# A minibinder for a Rhodococcus DUF7426 domain-containing protein

Target sequence: MATELDDLSLHLDPSLYLPIRGTVYEITAPTITEADRIRELIWAKPLGAEELHDEIVTMLGASHAKMAADGVLSPERDHAGMTALVHFGASAILGRAYWEFEHLASRIDIAALIAGLEKS

Starting binder sequence: NKKKKDDDDDDERRSPMYRFRERFYELRRQALELARVAKRKGKPSGEEVREVFELALIVEEALPELAPDEDEEEQAEAEELEELLEELLGQ

Predicted starting complex, target first:
Amino acid sequence: MATELDDLSLHLDPSLYLPIRGTVYEITAPTITEADRIRELIWAKPLGAEELHDEIVTMLGASHAKMAADGVLSPERDHAGMTALVHFGASAILGRAYWEFEHLASRIDIAALIAGLEKS
Amino acid sequence: NKKKKDDDDDDERRSPMYRFRERFYELRRQALELARVAKRKGKPSGEEVREVFELALIVEEALPELAPDEDEEEQAEAEELEELLEELLGQ
């Protein structure tokens, strides 16, 4: 007896949605072949700064042009691209952790917090 | 990094995900130190301190996928951090 489940497209949106200063950018999921390549890329070998930049631009796809037109800043674009590489090349949990990590790191100096608490 | 002496060609250790793992361990270390100080000084009062603790919880959820082979010392640090955060965040 065989079971056929519902078409995934009815319930699954595989895109990643990244909000930057109030605008949400859609990052389209890679194909299986491209996802496998990305996984090898980020887990197994070193990646130079220029290679990483190129991979970020490729990962962002059509949204890269939209970000540029909207005036998205280079570090914001890079953060979004790295998050997407981690999300699709590793997992949604790790992608979220990467996004949240860099968001906080841009605002909070933890060593300074420790030092300040020690003095109070 | 646990290993200090290995082959010159360990490409995995220079990969983006391995470097990301190292950044998470640094955050755990800093969050643990912050939590220890916060407990010793009483209760943390700053919004930024709470934000660091909330990030540490996210990182602890993610770390097993990034570093599935933690040794006993690393696991003990994770357990101490989780216990401190439960106490400090009022869980």

The structures and outcomes below come from a structural model, and although plausible, they are predictions that no experiment has checked.

## The helices opposite the target's S91, F101 and L117

The first variant combines L34G, K41E and E65K, and is predicted to bind much more weakly than its parent, the starting design. In binder helix 1, glycine gives up L34's packing on the target's L113 and I114, and E41 loses a hydrogen bond to the backbone of target E118. In helix 2, K65 loses the glutamate's hydrogen bond to target S91. Any of these losses could matter.

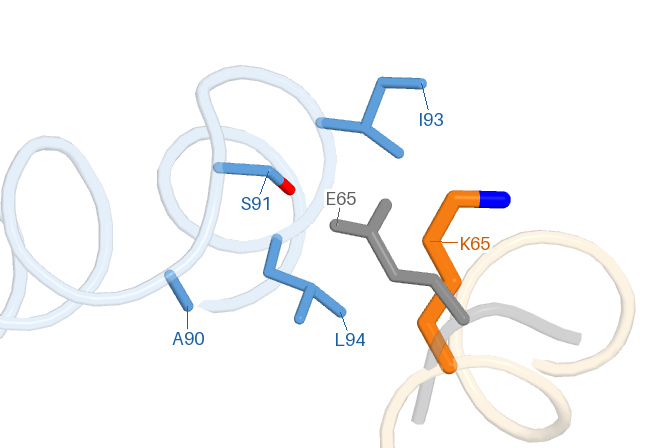
Binder mutation E65K near the target's S91 and L94, with the old side chain gray, the new one orange and target residues blue. In every panel, a dashed line is a polar contact in that particular model; the text follows the consensus of the predictions, so the two can differ.

With F24S, L27W and R40M, all in helix 1, predicted binding is about unchanged, and the parent stays. Serine sheds most of F24's contact with the target's A97 and F101, and methionine drops a salt bridge to target E118. Tryptophan reaches beyond F101 to the target's A105 and I110, perhaps compensating.

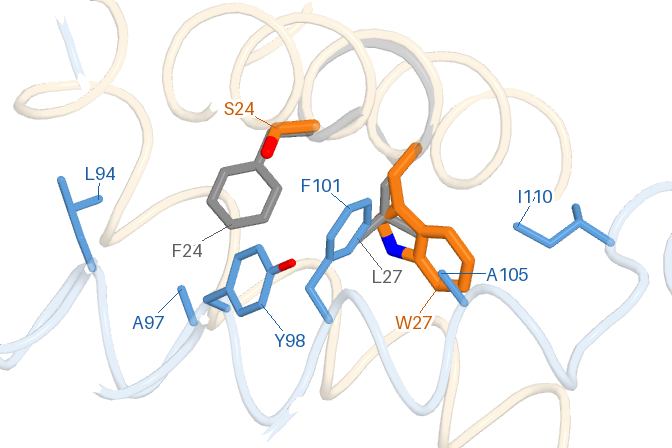
Binder mutations L27W and F24S beside the target's A97, F101, A105 and I110.

A variant carrying E48P, V59Y and E65R in helix 2 is predicted to bind more weakly. Y59 gains contact with target F101, but P48 leaves target I108, and R65 keeps its packing on target L94 without the bond to S91.

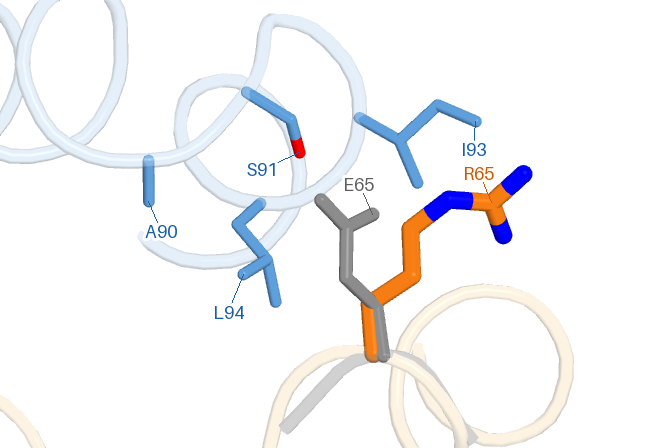
Binder mutation E65R near the target's S91 and L94.

V37L and E48I together are predicted to bind more tightly, and this variant becomes the parent. The longer leucine adds target I114 to valine's contacts with L117 and E118, plausibly covering more of that largely hydrophobic helix face. I48 keeps target L113 but loses I108, and binder R40 loses its salt bridge. The leucine offers the likelier explanation, though neither mutation is tested alone.

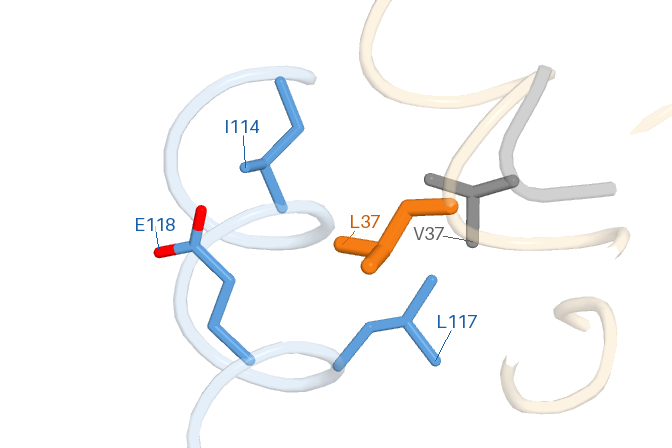
Binder mutation V37L against the target's I114, L117 and E118.

## The hydrophobic face from the target's L94 to I114

Combining L27F, L37G and L66A gives a variant predicted to bind more weakly. F27 extends from target F101 to L104 and I108, but G37 and A66 are too short to maintain the leucines' contacts with the target's I114–E118 stretch and L94, respectively. The binder also shifts on the target, which blurs the individual effects.

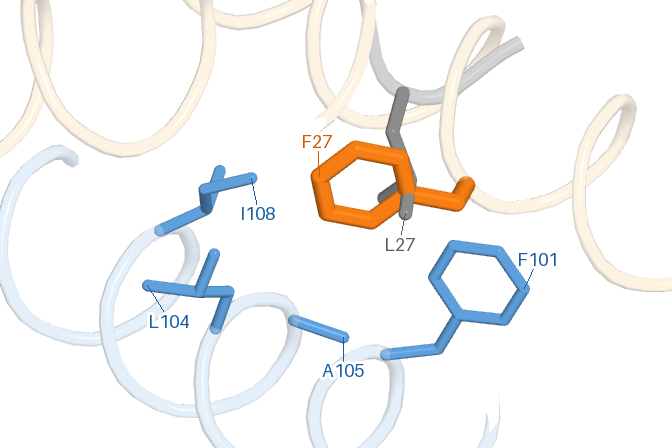
Binder mutation L27F beside the target's F101, L104 and I108.

Much weaker binding is predicted for D11S with L55Y. In the binder's leading loop, S11 lets go of target P46. In helix 2, Y55 touches the target's E100 and L104 but loses F101, as does nearby binder I58. The bulky ring may fit poorly where leucine sat.

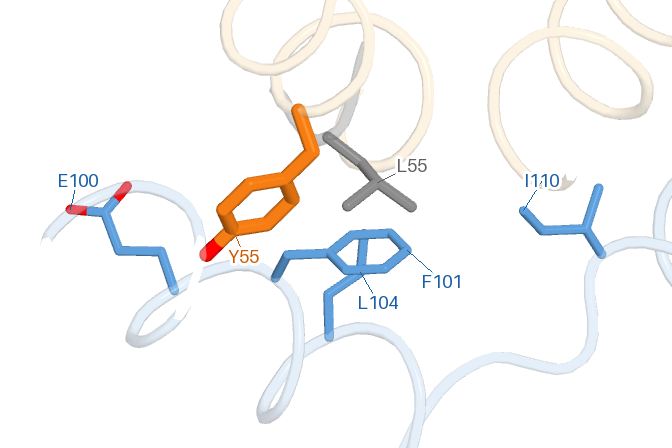
Binder mutation L55Y among the target's E100, F101 and L104.

The variant with A38S, E61D and L66F is predicted to bind more weakly. S38, like alanine, only grazes target L117, and F66 adds target W43 to its contact with L94. Aspartate, one carbon shorter than glutamate, loses E61's salt bridge to target R96 and its packing on I93, which may outweigh that addition.

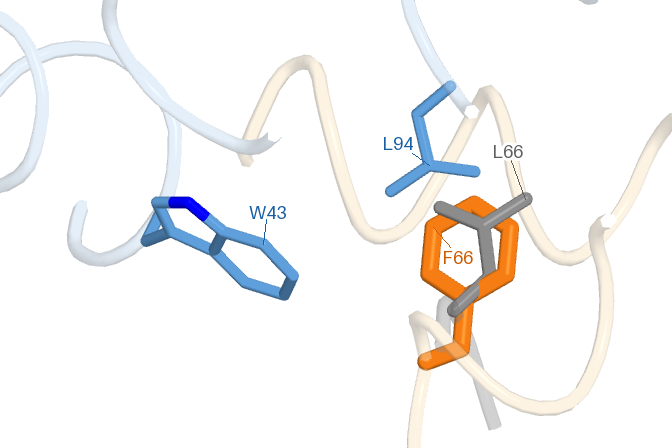
Binder mutation L66F next to the target's W43 and L94.

When E12N, L34R and E65Y are combined, the design is predicted to bind far more weakly. Loop position 12 has little contact to lose. R34 leaves target I110 and brings a charge to the hydrophobic L113 and I114, a probable mismatch, while Y65 forfeits the hydrogen bond to target S91.

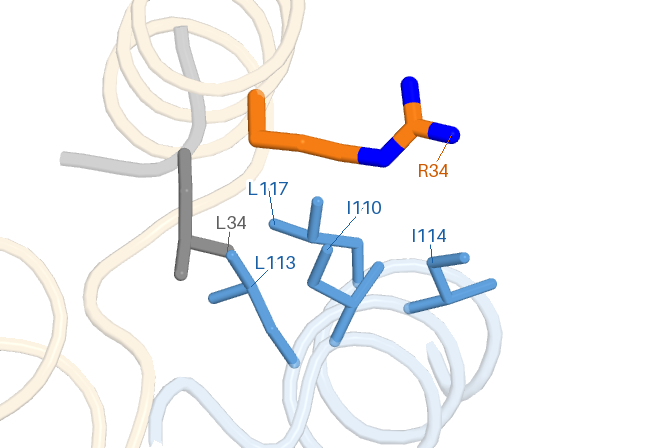
Binder mutation L34R facing the target's I110, L113 and I114.

## The binder's leading loop and the surface around target A97

S15P paired with I58V is predicted to bind much more weakly. Just before helix 1, proline spreads along the target's W43 to P46 but cannot make serine's hydrogen bond to the W43 backbone. In helix 2, the smaller V58 retains target A97 and loses E100 and F101. This pair alone cannot show which change is responsible.

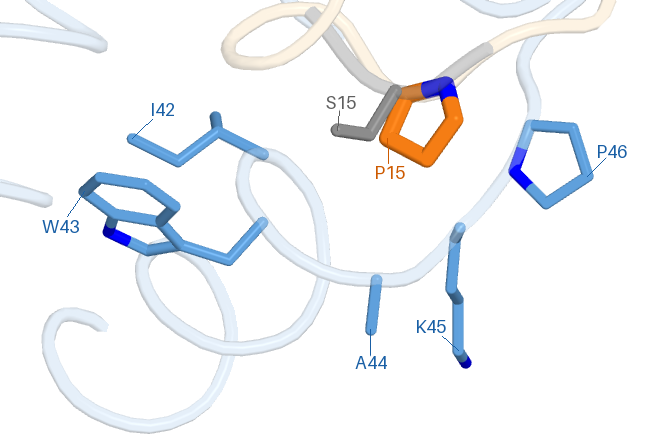
Binder mutation S15P along the target's W43, A44, K45 and P46.

For F24L with A62D, the prediction is far weaker binding. L24 keeps target F101 but loses A97. In helix 2, D62 presses a carboxylate against A97, and binder I58 loses contact there. Since the earlier variant with serine at position 24 held level, the charge on a nonpolar surface is the stronger suspect.

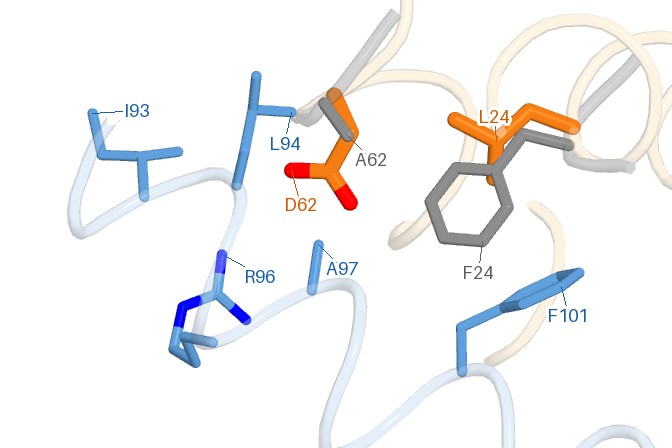
Binder mutations A62D and F24L near the target's L94, A97 and F101.

S15P, F20M and I48E yield a variant predicted to bind more tightly, and all three pass into the new parent. P15 again trades a hydrogen bond for wider packing, here on the target's W43, A44 and K45, so proline is tolerable in this setting. In helix 1, M20 touches the same target residues as phenylalanine (V86, L94 and Y98), perhaps fitting them better through its flexibility. The restored E48 regains target I108, and binder K41 adds packing on the target's L117 and E118. No single mutation can be credited.

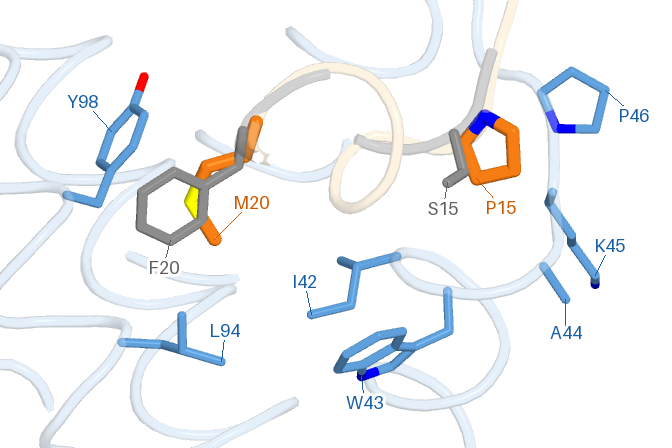
Binder mutations S15P and F20M with the target's W43 to P46, L94 and Y98.

## Side-chain shape along the two helices

The combination of L27Q, L55I and E65N is predicted to bind much more weakly. Q27 still meets target F101, now with a polar amide, and I55 keeps leucine's partners despite branching closer to the backbone. N65 loses the bond to target S91. Contacts change little for so large a drop, so shape and polarity may contribute.

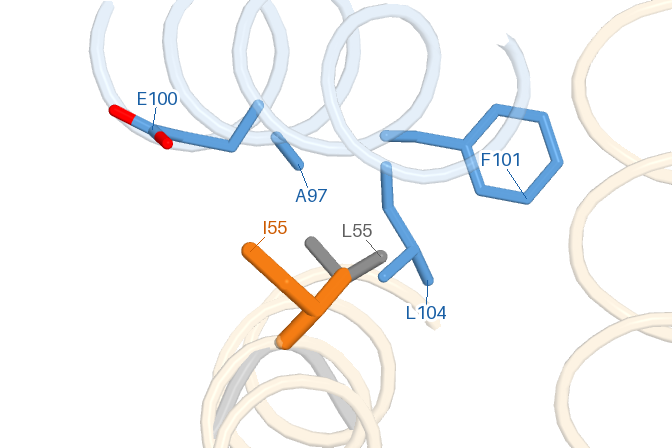
Binder mutation L55I against the target's E100, F101 and L104.

Weaker binding is predicted with Q30V, L37M and E65H. In helix 1, V30 exchanges target I110 for I114, while M37 merely brushes L117 where leucine covered the target's I114, L117 and E118. H65 packs on the target's I93 and L94 but, like the other replacements for E65, misses the bond to S91.

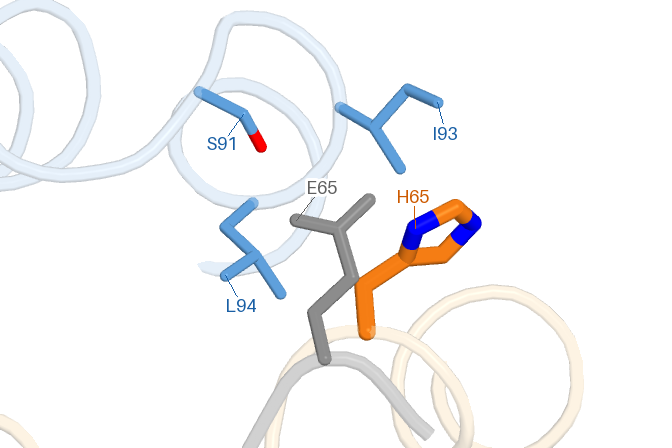
Binder mutation E65H near the target's S91, I93 and L94.

A variant bearing R13K, L34V and I58V is predicted to bind more weakly. Loop residue 13 stays at the margin, V34 still touches the target's L113 and I114, and V58 still touches A97 and E100. These contacts do not explain the result, although the smaller valines may fill the space less well.

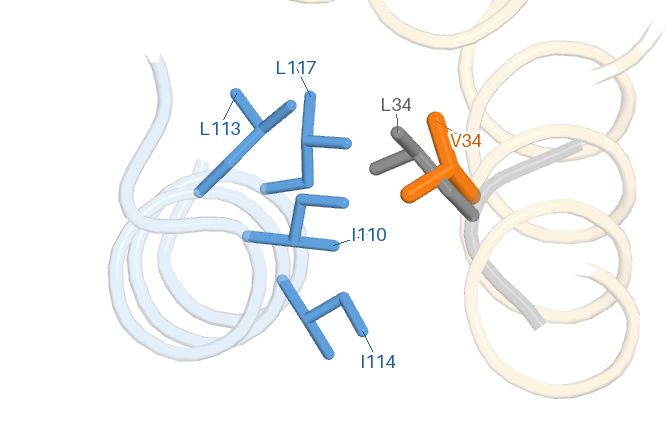
Binder mutation L34V facing the target's L113 and I114.

N1S with I58V is predicted to bind about as tightly as the parent, which is retained. Residue 1 makes no lasting target contact, and V58 keeps target A97 while losing E100. Valine thus seems tolerable here, pointing toward L34V in the preceding variant.

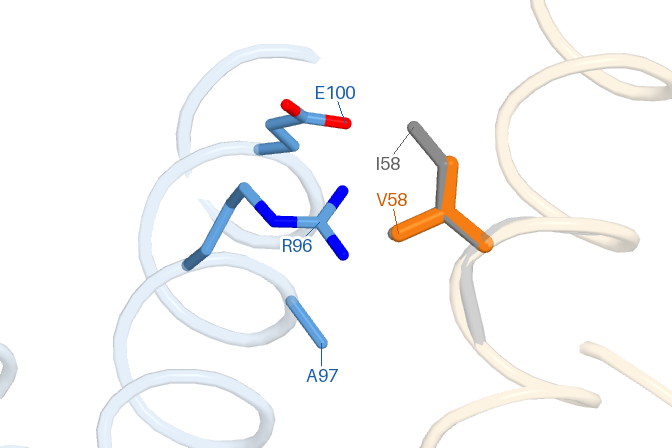
Binder mutation I58V beside the target's A97 and E100.

With K4E and E51I, the binder is predicted to bind more weakly. Position 4 has no steady target contact before or after. In helix 2, I51 adds packing on target L113 but gives up the salt bridge to R107, and binder K41 loses its hold on the target's L117 and E118. Extra hydrophobic contact apparently does not repay these losses.

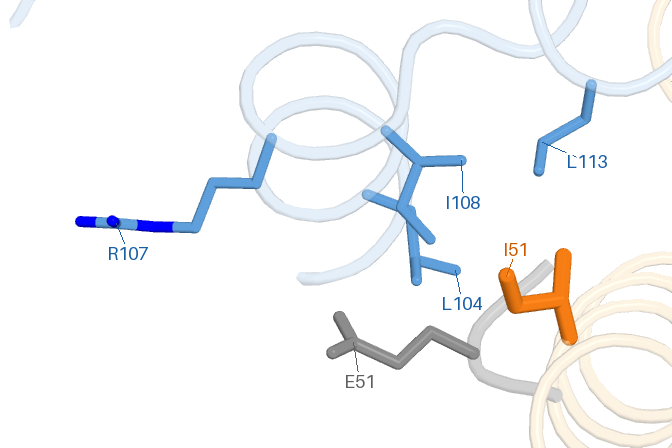
Binder mutation E51I near the target's R107, I108 and L113.

## The interface as a whole

The best design is the parent formed by S15P, F20M and I48E. It differs from the start by S15P, F20M and V37L, and is predicted to bind more tightly.

Its sequence is: NKKKKDDDDDDERRPPMYRMRERFYELRRQALELARLAKRKGKPSGEEVREVFELALIVEEALPELAPDEDEEEQAEAEELEELLEELLGQ

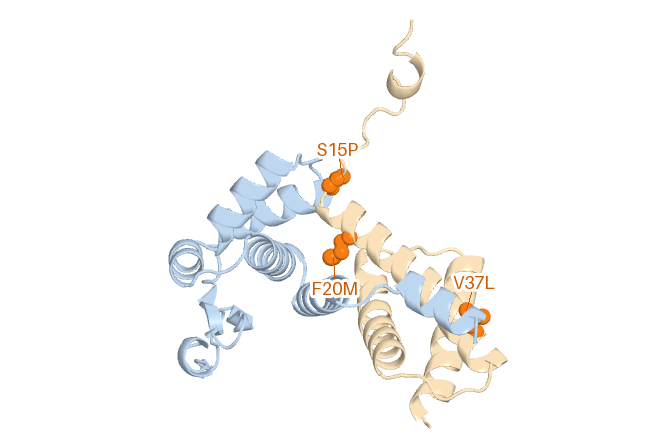
The final complex, with the target pale blue, the binder pale orange and side chains that differ from the start as orange spheres.

The predictions favor a hydrophobic binder surface edged by a few polar contacts, though most of the evidence comes from combined mutations. Leucine is preferred at binder positions 34 and 37, against the target's L113, I114 and L117, and at 55, against F101 and L104. Binder F24 and L27 cover target F101, I58 and the small A62 lie near A97 and L94, and L66 meets W43 and L94. At the start of helix 1, binder P15, P16, M17 and M20 pack on the target's I42–L47 stretch and the patch of V86, L94 and Y98.

At the edges, the predictions favor binder E65 for its hydrogen bond to target S91, E51 for its salt bridge to R107, and K41 for its bond to the E118 backbone, with glutamate also preferred at 61, near target R96. They argue against charges at binder positions 34 and 62, glycine at 34 or 37, tyrosine at 55, and giving up those polar contacts for additional packing.